Biochemist: The target is a cytoplasmic protein from Salmonella enterica.

Target sequence: MRDIVTFSADNAGPEPDGIKIRPCKYAVAQTGYLVSAAEFEFVPLWRFYCLHCDRPVKLVMAQGQEPAHFMHVDNDLSDIAGTCPFVLKA

Starting minibinder: MSEREEFYRVLRILLRELVNSDPKNRKMFREILSMPPNESEIDMNAIFQMAIRLIAGKEELQDRMIEYFRKNRKEVIRAMRRELRRLLASQ

A model of the two together, with the target as the first chain:
């Protein structure tokens, strides 16, 4: 028996205290080139890095009203919060 | 007032800031410029990235700069090489 429908038993889990991640339009691909999230029709098997802080980001395809973008993926961004324009202090 | 004139006006300012702010940048740029143009494209992308980071607080301007670079990469890289040579020669 497999239950694919998982409920959000704890959907109130807080974001890391005092940190907000904002989407970015551009990143640096592992080739060293600046790329736009909008230029991709599907997610390639590539590594992307933040234009400003060099931390890893992932490509998220457009969904609904939200355009394609890159987002930070690290679990701990406290050391760059406030210095990277896409990792904000709340 | 043109998109191209704005781009190069801003780019020259940013390259000047990079060259003047750090002797390590000057050394690195001289090394990159000593390479054949067709062997330094990735390095020139890295220099542009460094320049763009200087205007991180001006997101709309940064976006326009990145889009122009992406659409005109060959032209911009040639212009960057010329401008960097000019800036370094005045050191």
């Amino acid at each position: 028996m497999r239950d694919i429908v998982t409920f959000s038993a704890d959907n109130a889990g807080p974001e890391p205290d005092g940190i907000k991640i904002r989407p970015c339009k551009y990143a640096v691909a592992q080739t060293g080139y600046l790329v736009s999230a909008a230029e991709f029709e599907f997610v390639p098997l590539w590594r992307f890095y933040c234009l400003h802080c060099d931390r890893p980001v992932k490509l998220v395809m457009a969904q609904g009203q939200e355009p394609a973008h890159f987002m930070h993926v690290d679990n701990d961004l406290s050391d760059i919060a406030g210095t990277c324009p896409f990792v904000l202090k709340a | 007032m043109s998109e191209r004139e704005e781009f190069y006006r801003v780019l020259r300012i940013l390259l000047r800031e990079l060259v003047n702010s750090d002797p390590k940048n000057r050394k690195m740029f001289r090394e990159i410029l000593s390479m054949p143009p067709n062997e330094s494209e990735i390095d020139m992308n890295a220099i542009f990235q460094m320049a763009i980071r200087l205007i991180a607080g001006k997101e709309e301007l940064q976006d326009r700069m990145i889009e122009y670079f992406r659409k005109n990469r060959k032209e911009v890289i040639r212009a960057m090489r010329r401008e960097l040579r000019r800036l370094l020669a005045s050191q």

Structural biologist: The structures and binding effects here are all computed, so experiments might tell a different story.

Biochemist: Is D63R in the binder expected to enhance or reduce affinity?

Structural biologist: It is expected to reduce it sharply. Binder D63, on helix 4, forms a salt bridge with target K25 and rests against target Y26. With arginine, the binder has no reliable placement, plausibly because a positive charge now faces the lysine. The starting design remains the incumbent, our best so far.

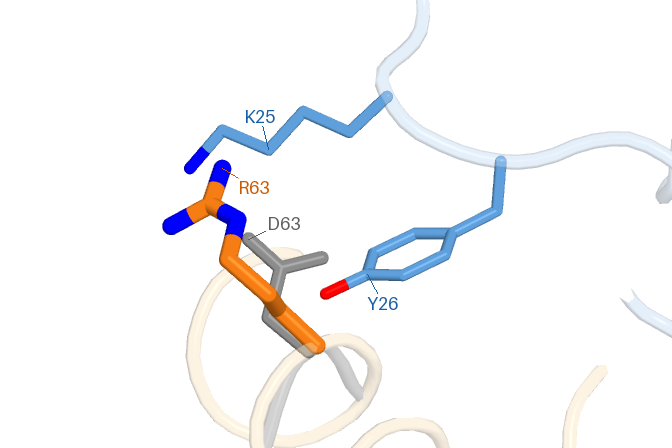
D63R overlaid on the earlier pose near target K25 and Y26, with the old side chain gray, the new one orange and target residues blue. Each close-up shows one of several predicted models, with close polar atoms joined by dashes; the discussion ignores those that don't recur across predictions.

Biochemist: Would ordering E41R+R70G give me a better binder?

Structural biologist: No, a far worse one is predicted. In the incumbent, E41 on helix 3 touches target Y33, while R70 on helix 4 meets target S36 and pairs with target E39. No convincing complex emerges after the change. Glycine may loosen the helix, but either substitution could be responsible.

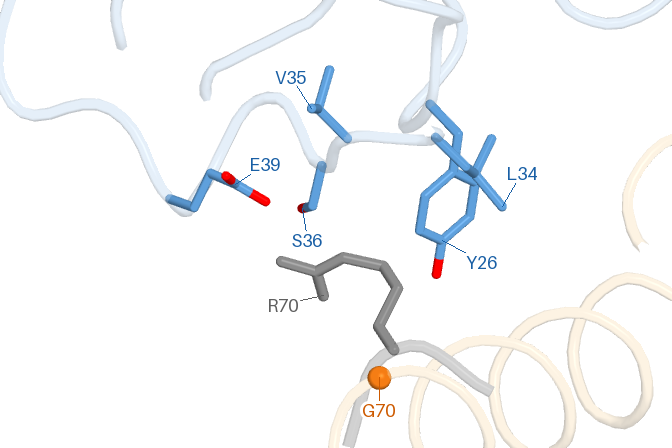
R70G beside target Y26, S36 and E39.

Biochemist: I'm worried E41F might wreck binding. Should I be?

Structural biologist: Yes, binding is predicted to worsen. Phenylalanine lies against target Y33 as glutamate does, and binder F69 and R73 even gain contacts with target L34, so the contacts don't explain the loss.

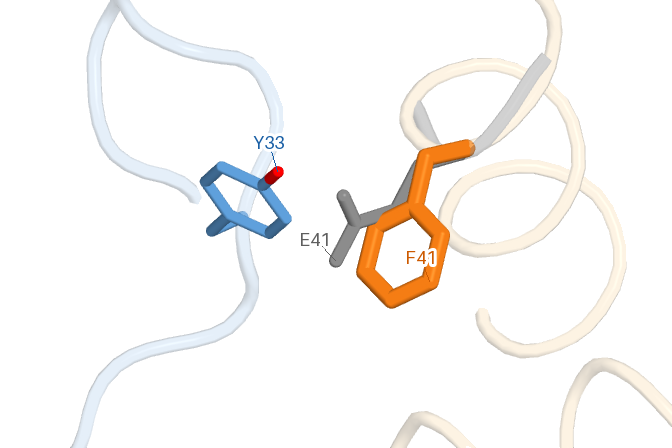
E41F beside target Y33, with the old binder overlaid on the new pose.

Biochemist: Does I42V+Q62E leave binding unchanged?

Structural biologist: No, predicted binding goes up, and this becomes the incumbent. The smaller valine on helix 3 still touches target Y33, and the glutamate on helix 4 keeps the hydrogen bond to target H52. Binder F69 also settles against target L34. An acid may suit that histidine better, but neither substitution is isolated.

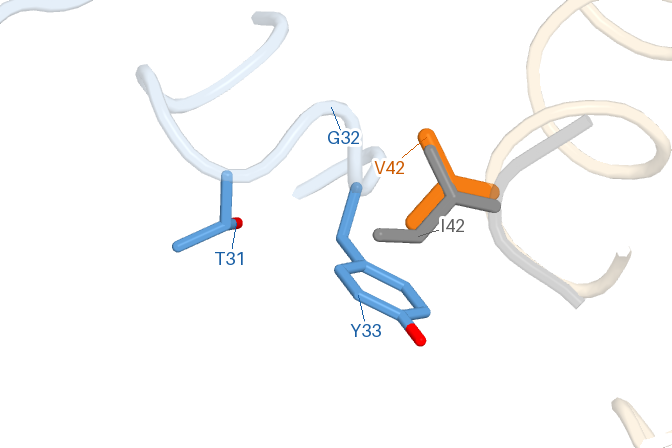
I42V near target T31, G32 and Y33.

Biochemist: Predict the effect of N45M on complex formation.

Structural biologist: It is predicted to be disfavoured. Methionine keeps this helix 3 position against target Y33, but binder E41 and V42 no longer rest on that ring. The longer side chain may crowd its neighbours away.

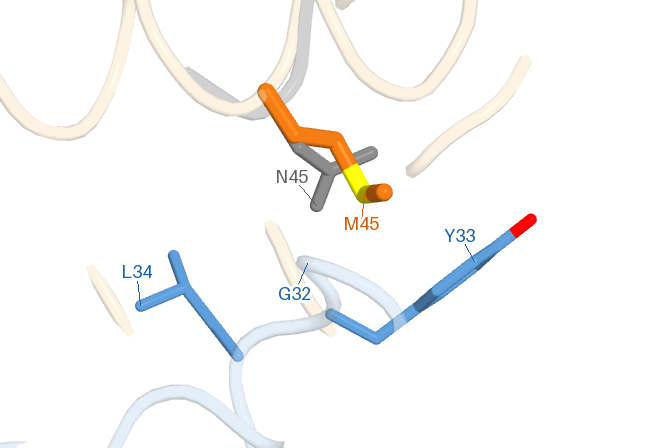
N45M near target G32, Y33 and L34.

Biochemist: How would binding shift if the binder took on R70I?

Structural biologist: It is predicted to strengthen, so R70I joins the incumbent. Arginine touches target Y26 and S36 and pairs with E39. Isoleucine gives up the salt bridge, keeps the other contacts and adds target V35, while target L34 trades binder F69 for I66. A compact hydrophobic side chain seems to fit these strands better.

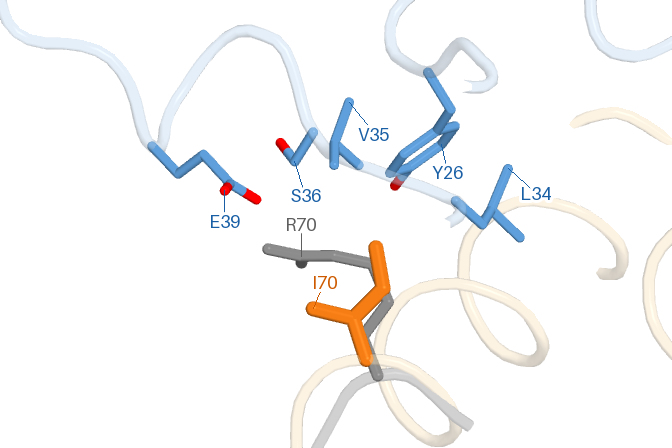
R70I among target Y26, V35, S36 and E39.

Biochemist: Is S34E+R53K expected to enhance or reduce affinity?

Structural biologist: It is expected to reduce it. Binder position 34, on helix 2, has no lasting target contact either way. R53, on helix 3, hydrogen-bonds to the backbone of target L51 and H52 and pairs with target D54, whereas lysine only grazes them. Binder Q49 also swaps its backbone bond from target L51 to G32. The loop probably prefers arginine's broad hydrogen-bonding head, though S34E may contribute.

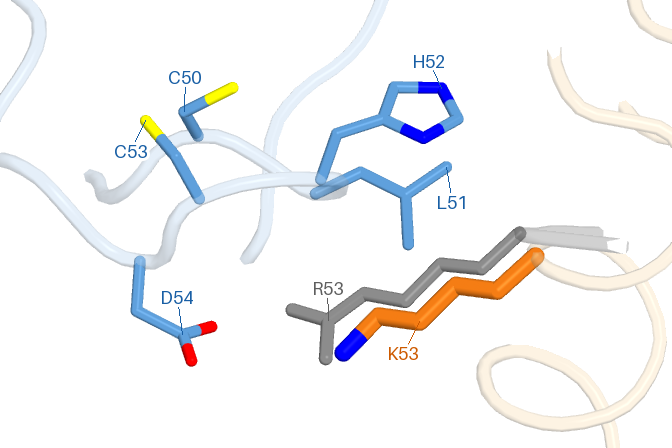
R53K beside target L51, H52 and D54.

Biochemist: Would ordering E59Q+E62I improve on what I have?

Structural biologist: No, it is predicted to bind worse. On helix 4, position 59 exchanges a salt bridge with target R22 for contact with target F86, and isoleucine touches target H52 without glutamate's hydrogen bond. Binder D63 and E67 also lose their polar links to target K25 and Y26. The added nonpolar contact apparently cannot compensate.

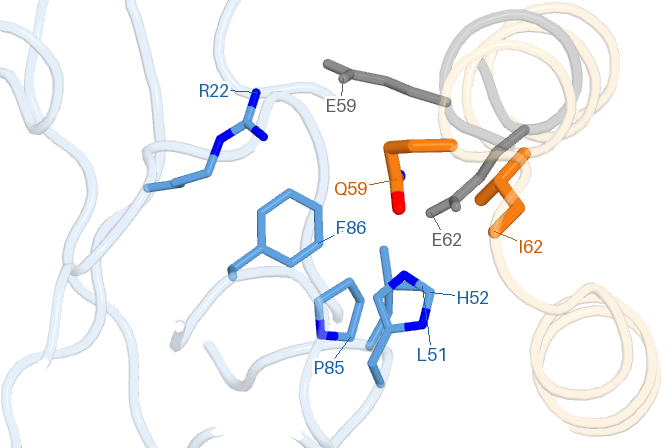
E59Q+E62I near target R22, H52 and F86.

Biochemist: Should I worry that I66E+I70L might wreck binding?

Structural biologist: Yes, binding is predicted to worsen drastically. Binder I66 covers target Y26 and L34, and I70 covers target Y26, V35 and S36. The new design cannot be placed with confidence. Burying a charge in that hydrophobic patch is a likely cause, although leucine's shape could also matter.

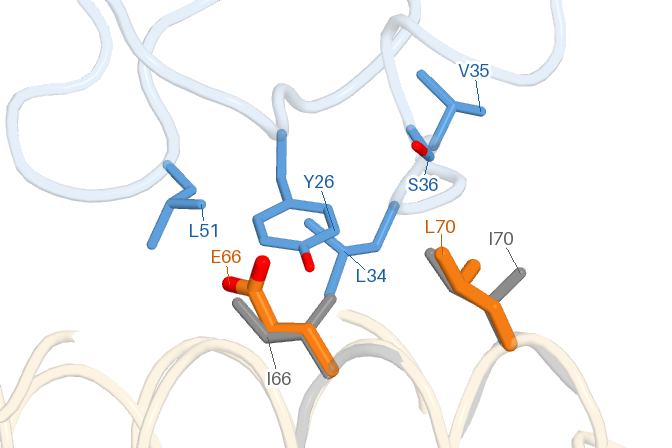
I66E+I70L overlaid on the earlier pose near target Y26, L34, V35 and S36.

Biochemist: Does E41Q+E62Q leave binding unchanged?

Structural biologist: Yes, predicted binding is about the same, and the incumbent stays. Binder E41 hydrogen-bonds to target Y33, which Q41 hardly reaches, while Q62 preserves the bond to target H52. That suggests neither acid is essential.

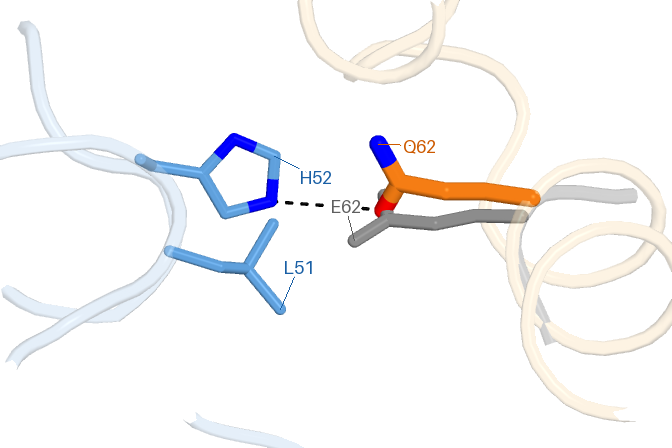
E62Q beside target L51 and H52.

Biochemist: What do you predict for complex formation with D63E+F69Y?

Structural biologist: It is predicted to be essentially unaffected, so neither is kept. Glutamate retains the salt bridge to target K25 and the contact with target Y26. Further along helix 4, tyrosine leans on target L34, which phenylalanine only brushes. Position 63 seems to accept either length of acid.

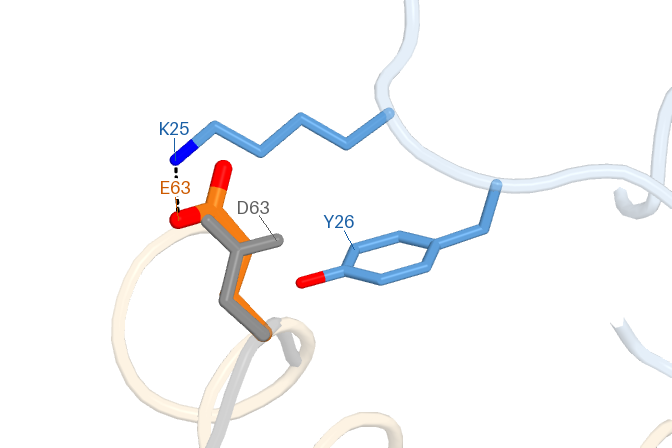
D63E beside target K25 and Y26.

Biochemist: How would binding shift with E59N+D63Q?

Structural biologist: It is expected to weaken. Binder N59 loses the salt bridge to target R22, and Q63 loses the one to target K25 while staying against Y26. These basic target residues appear to want acidic partners, though I can't apportion the loss.

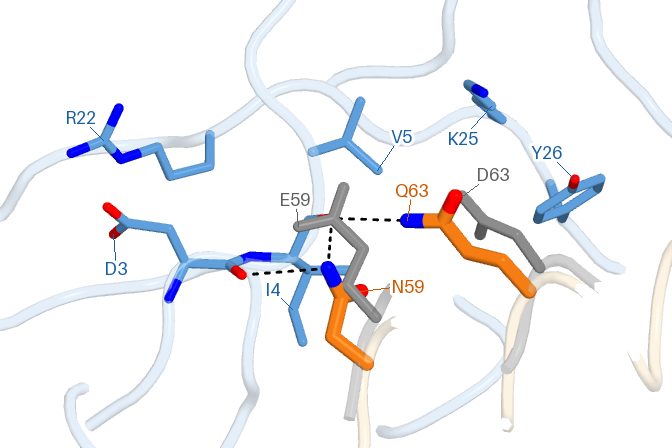
E59N+D63Q near target R22, K25 and Y26.

Biochemist: Is I66V expected to enhance or reduce affinity?

Structural biologist: It is expected to do neither, so the incumbent stands. Valine still reaches target Y26 and L34, suggesting that a smaller hydrophobic residue suffices. Binder I52, D63 and F69 gain packing contacts without evident benefit.

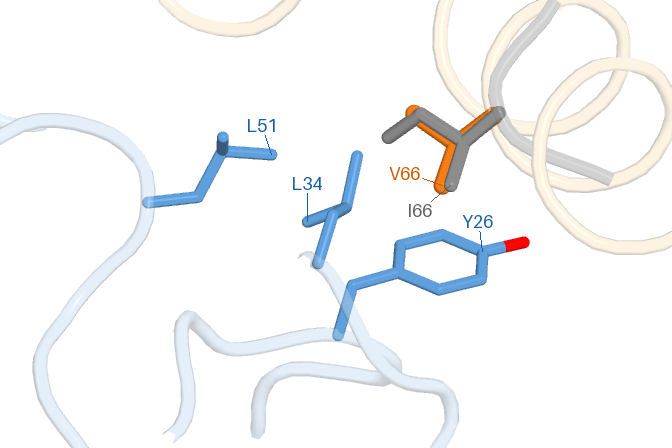
I66V among target Y26, L34 and L51.

Biochemist: Would ordering D63I+I70V give me a better binder?

Structural biologist: No, the prediction is a much worse one. No trustworthy bound arrangement appears. Isoleucine cannot replace D63's salt bridge to target K25, and valine offers less surface than I70 to target Y26, V35 and S36. The lost charge fits the earlier designs, but valine may share the blame.

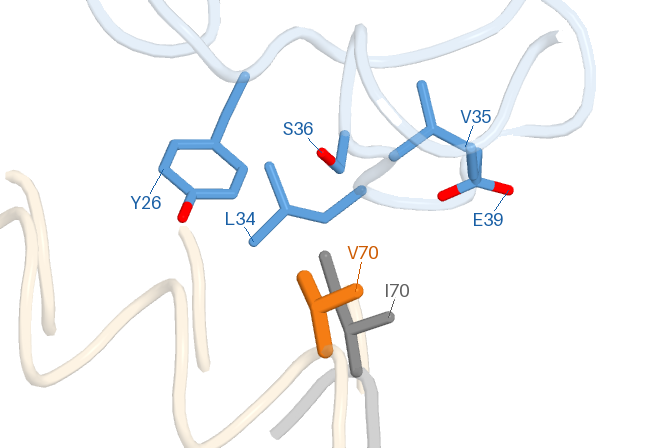
I70V near target Y26, V35 and S36.

Biochemist: I'm worried about P36D. Should I be?

Structural biologist: No, it is predicted to leave binding alone, and it isn't carried forward. This position lies in a binder loop, where neither proline nor aspartate makes persistent contact with the target.

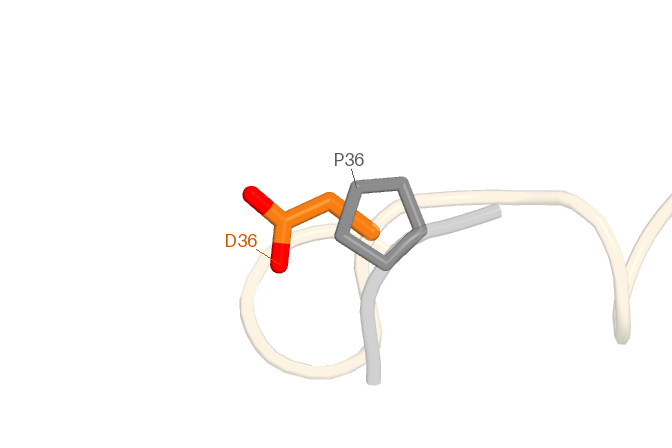
P36D, with no target residue near enough to draw.

Biochemist: Does N45T+E62Q leave binding unchanged?

Structural biologist: No, computed binding goes down. Binder position 45 shifts from target Y33 to L34, which gains binder F69 and I70 but loses I66. Q62 still hydrogen-bonds to target H52. Since E62Q is tolerated alongside E41Q, I suspect the branched threonine, though it isn't tested alone.

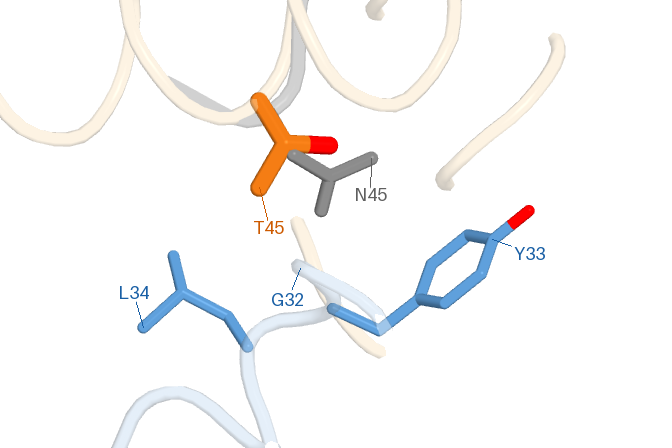
N45T near target G32, Y33 and L34.

Biochemist: Predict the effect of Q49K+I66V on complex formation.

Structural biologist: It is predicted to be favoured, and both enter the incumbent. On helix 3, lysine gives up glutamine's hydrogen bond to the target L51 backbone, stays against that residue and gains a salt bridge to target D54. V66 keeps target Y26 and L34. Binder I52 now meets target L51, and D63 adds a hydrogen bond to target Y26. Because I66V alone is neutral, Q49K probably drives the gain, possibly with the valine's help.

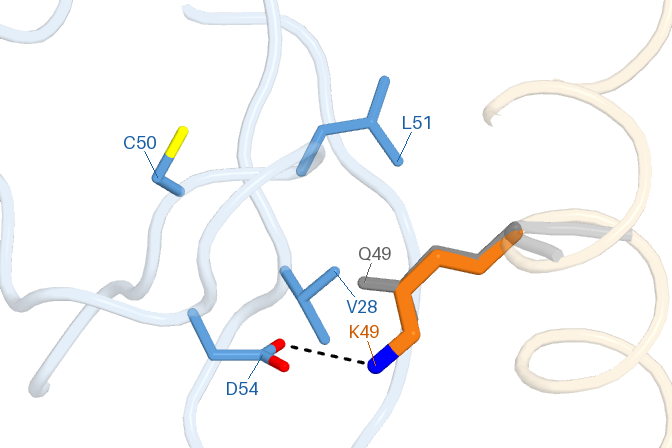
Q49K near target V28, L51 and D54.

Biochemist: Which design is best overall?

Structural biologist: That one, carrying I42V+Q49K+Q62E+I66V+R70I. It is predicted to bind far better than the start, with a confidently modelled interface.

Its sequence is: MSEREEFYRVLRILLRELVNSDPKNRKMFREILSMPPNESEVDMNAIFKMAIRLIAGKEELEDRMVEYFIKNRKEVIRAMRRELRRLLASQ

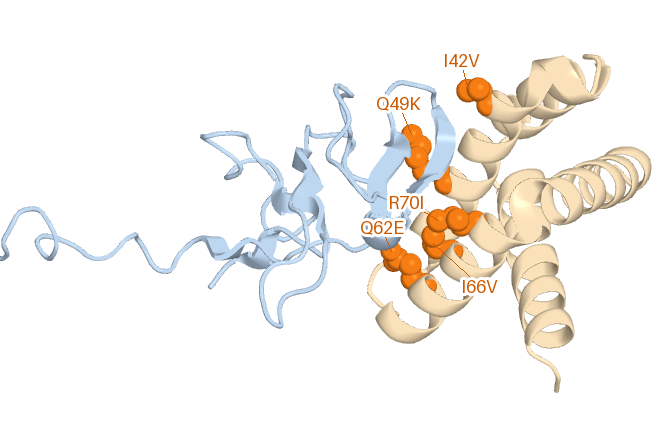
The final complex, with the target pale blue, the binder pale orange and side chains that differ from the start as orange spheres.

Biochemist: So what does this target want from a binder?

Structural biologist: The predictions favour a hydrophobic centre with polar flanks, presented by helices 3 and 4. In the centre, binder F48, F69, isoleucine or valine at 66 and isoleucine at 70 cover the target strands around Y26, L34 and V35. At 70, that fit appears worth more than a salt bridge.

On one flank, they favour acids at binder 59 and 63, facing target R22 and K25. At the target loop from L51 to D54, they favour lysine at binder 49, arginine at 53 and a hydrogen-bonding glutamate or glutamine at 62. Beside target Y33, asparagine at binder 45 fares best, and valine serves at 42.

They argue against reversing the charge at binder 63, phenylalanine at 41 and methionine at 45. Paired substitutions also warn, less directly, against neutral residues at 59 and 63, a charge at 66, glycine at 70, lysine at 53 and isoleucine at 62. Extra contacts alone are a poor guide, since several designs gain some and still lose predicted affinity.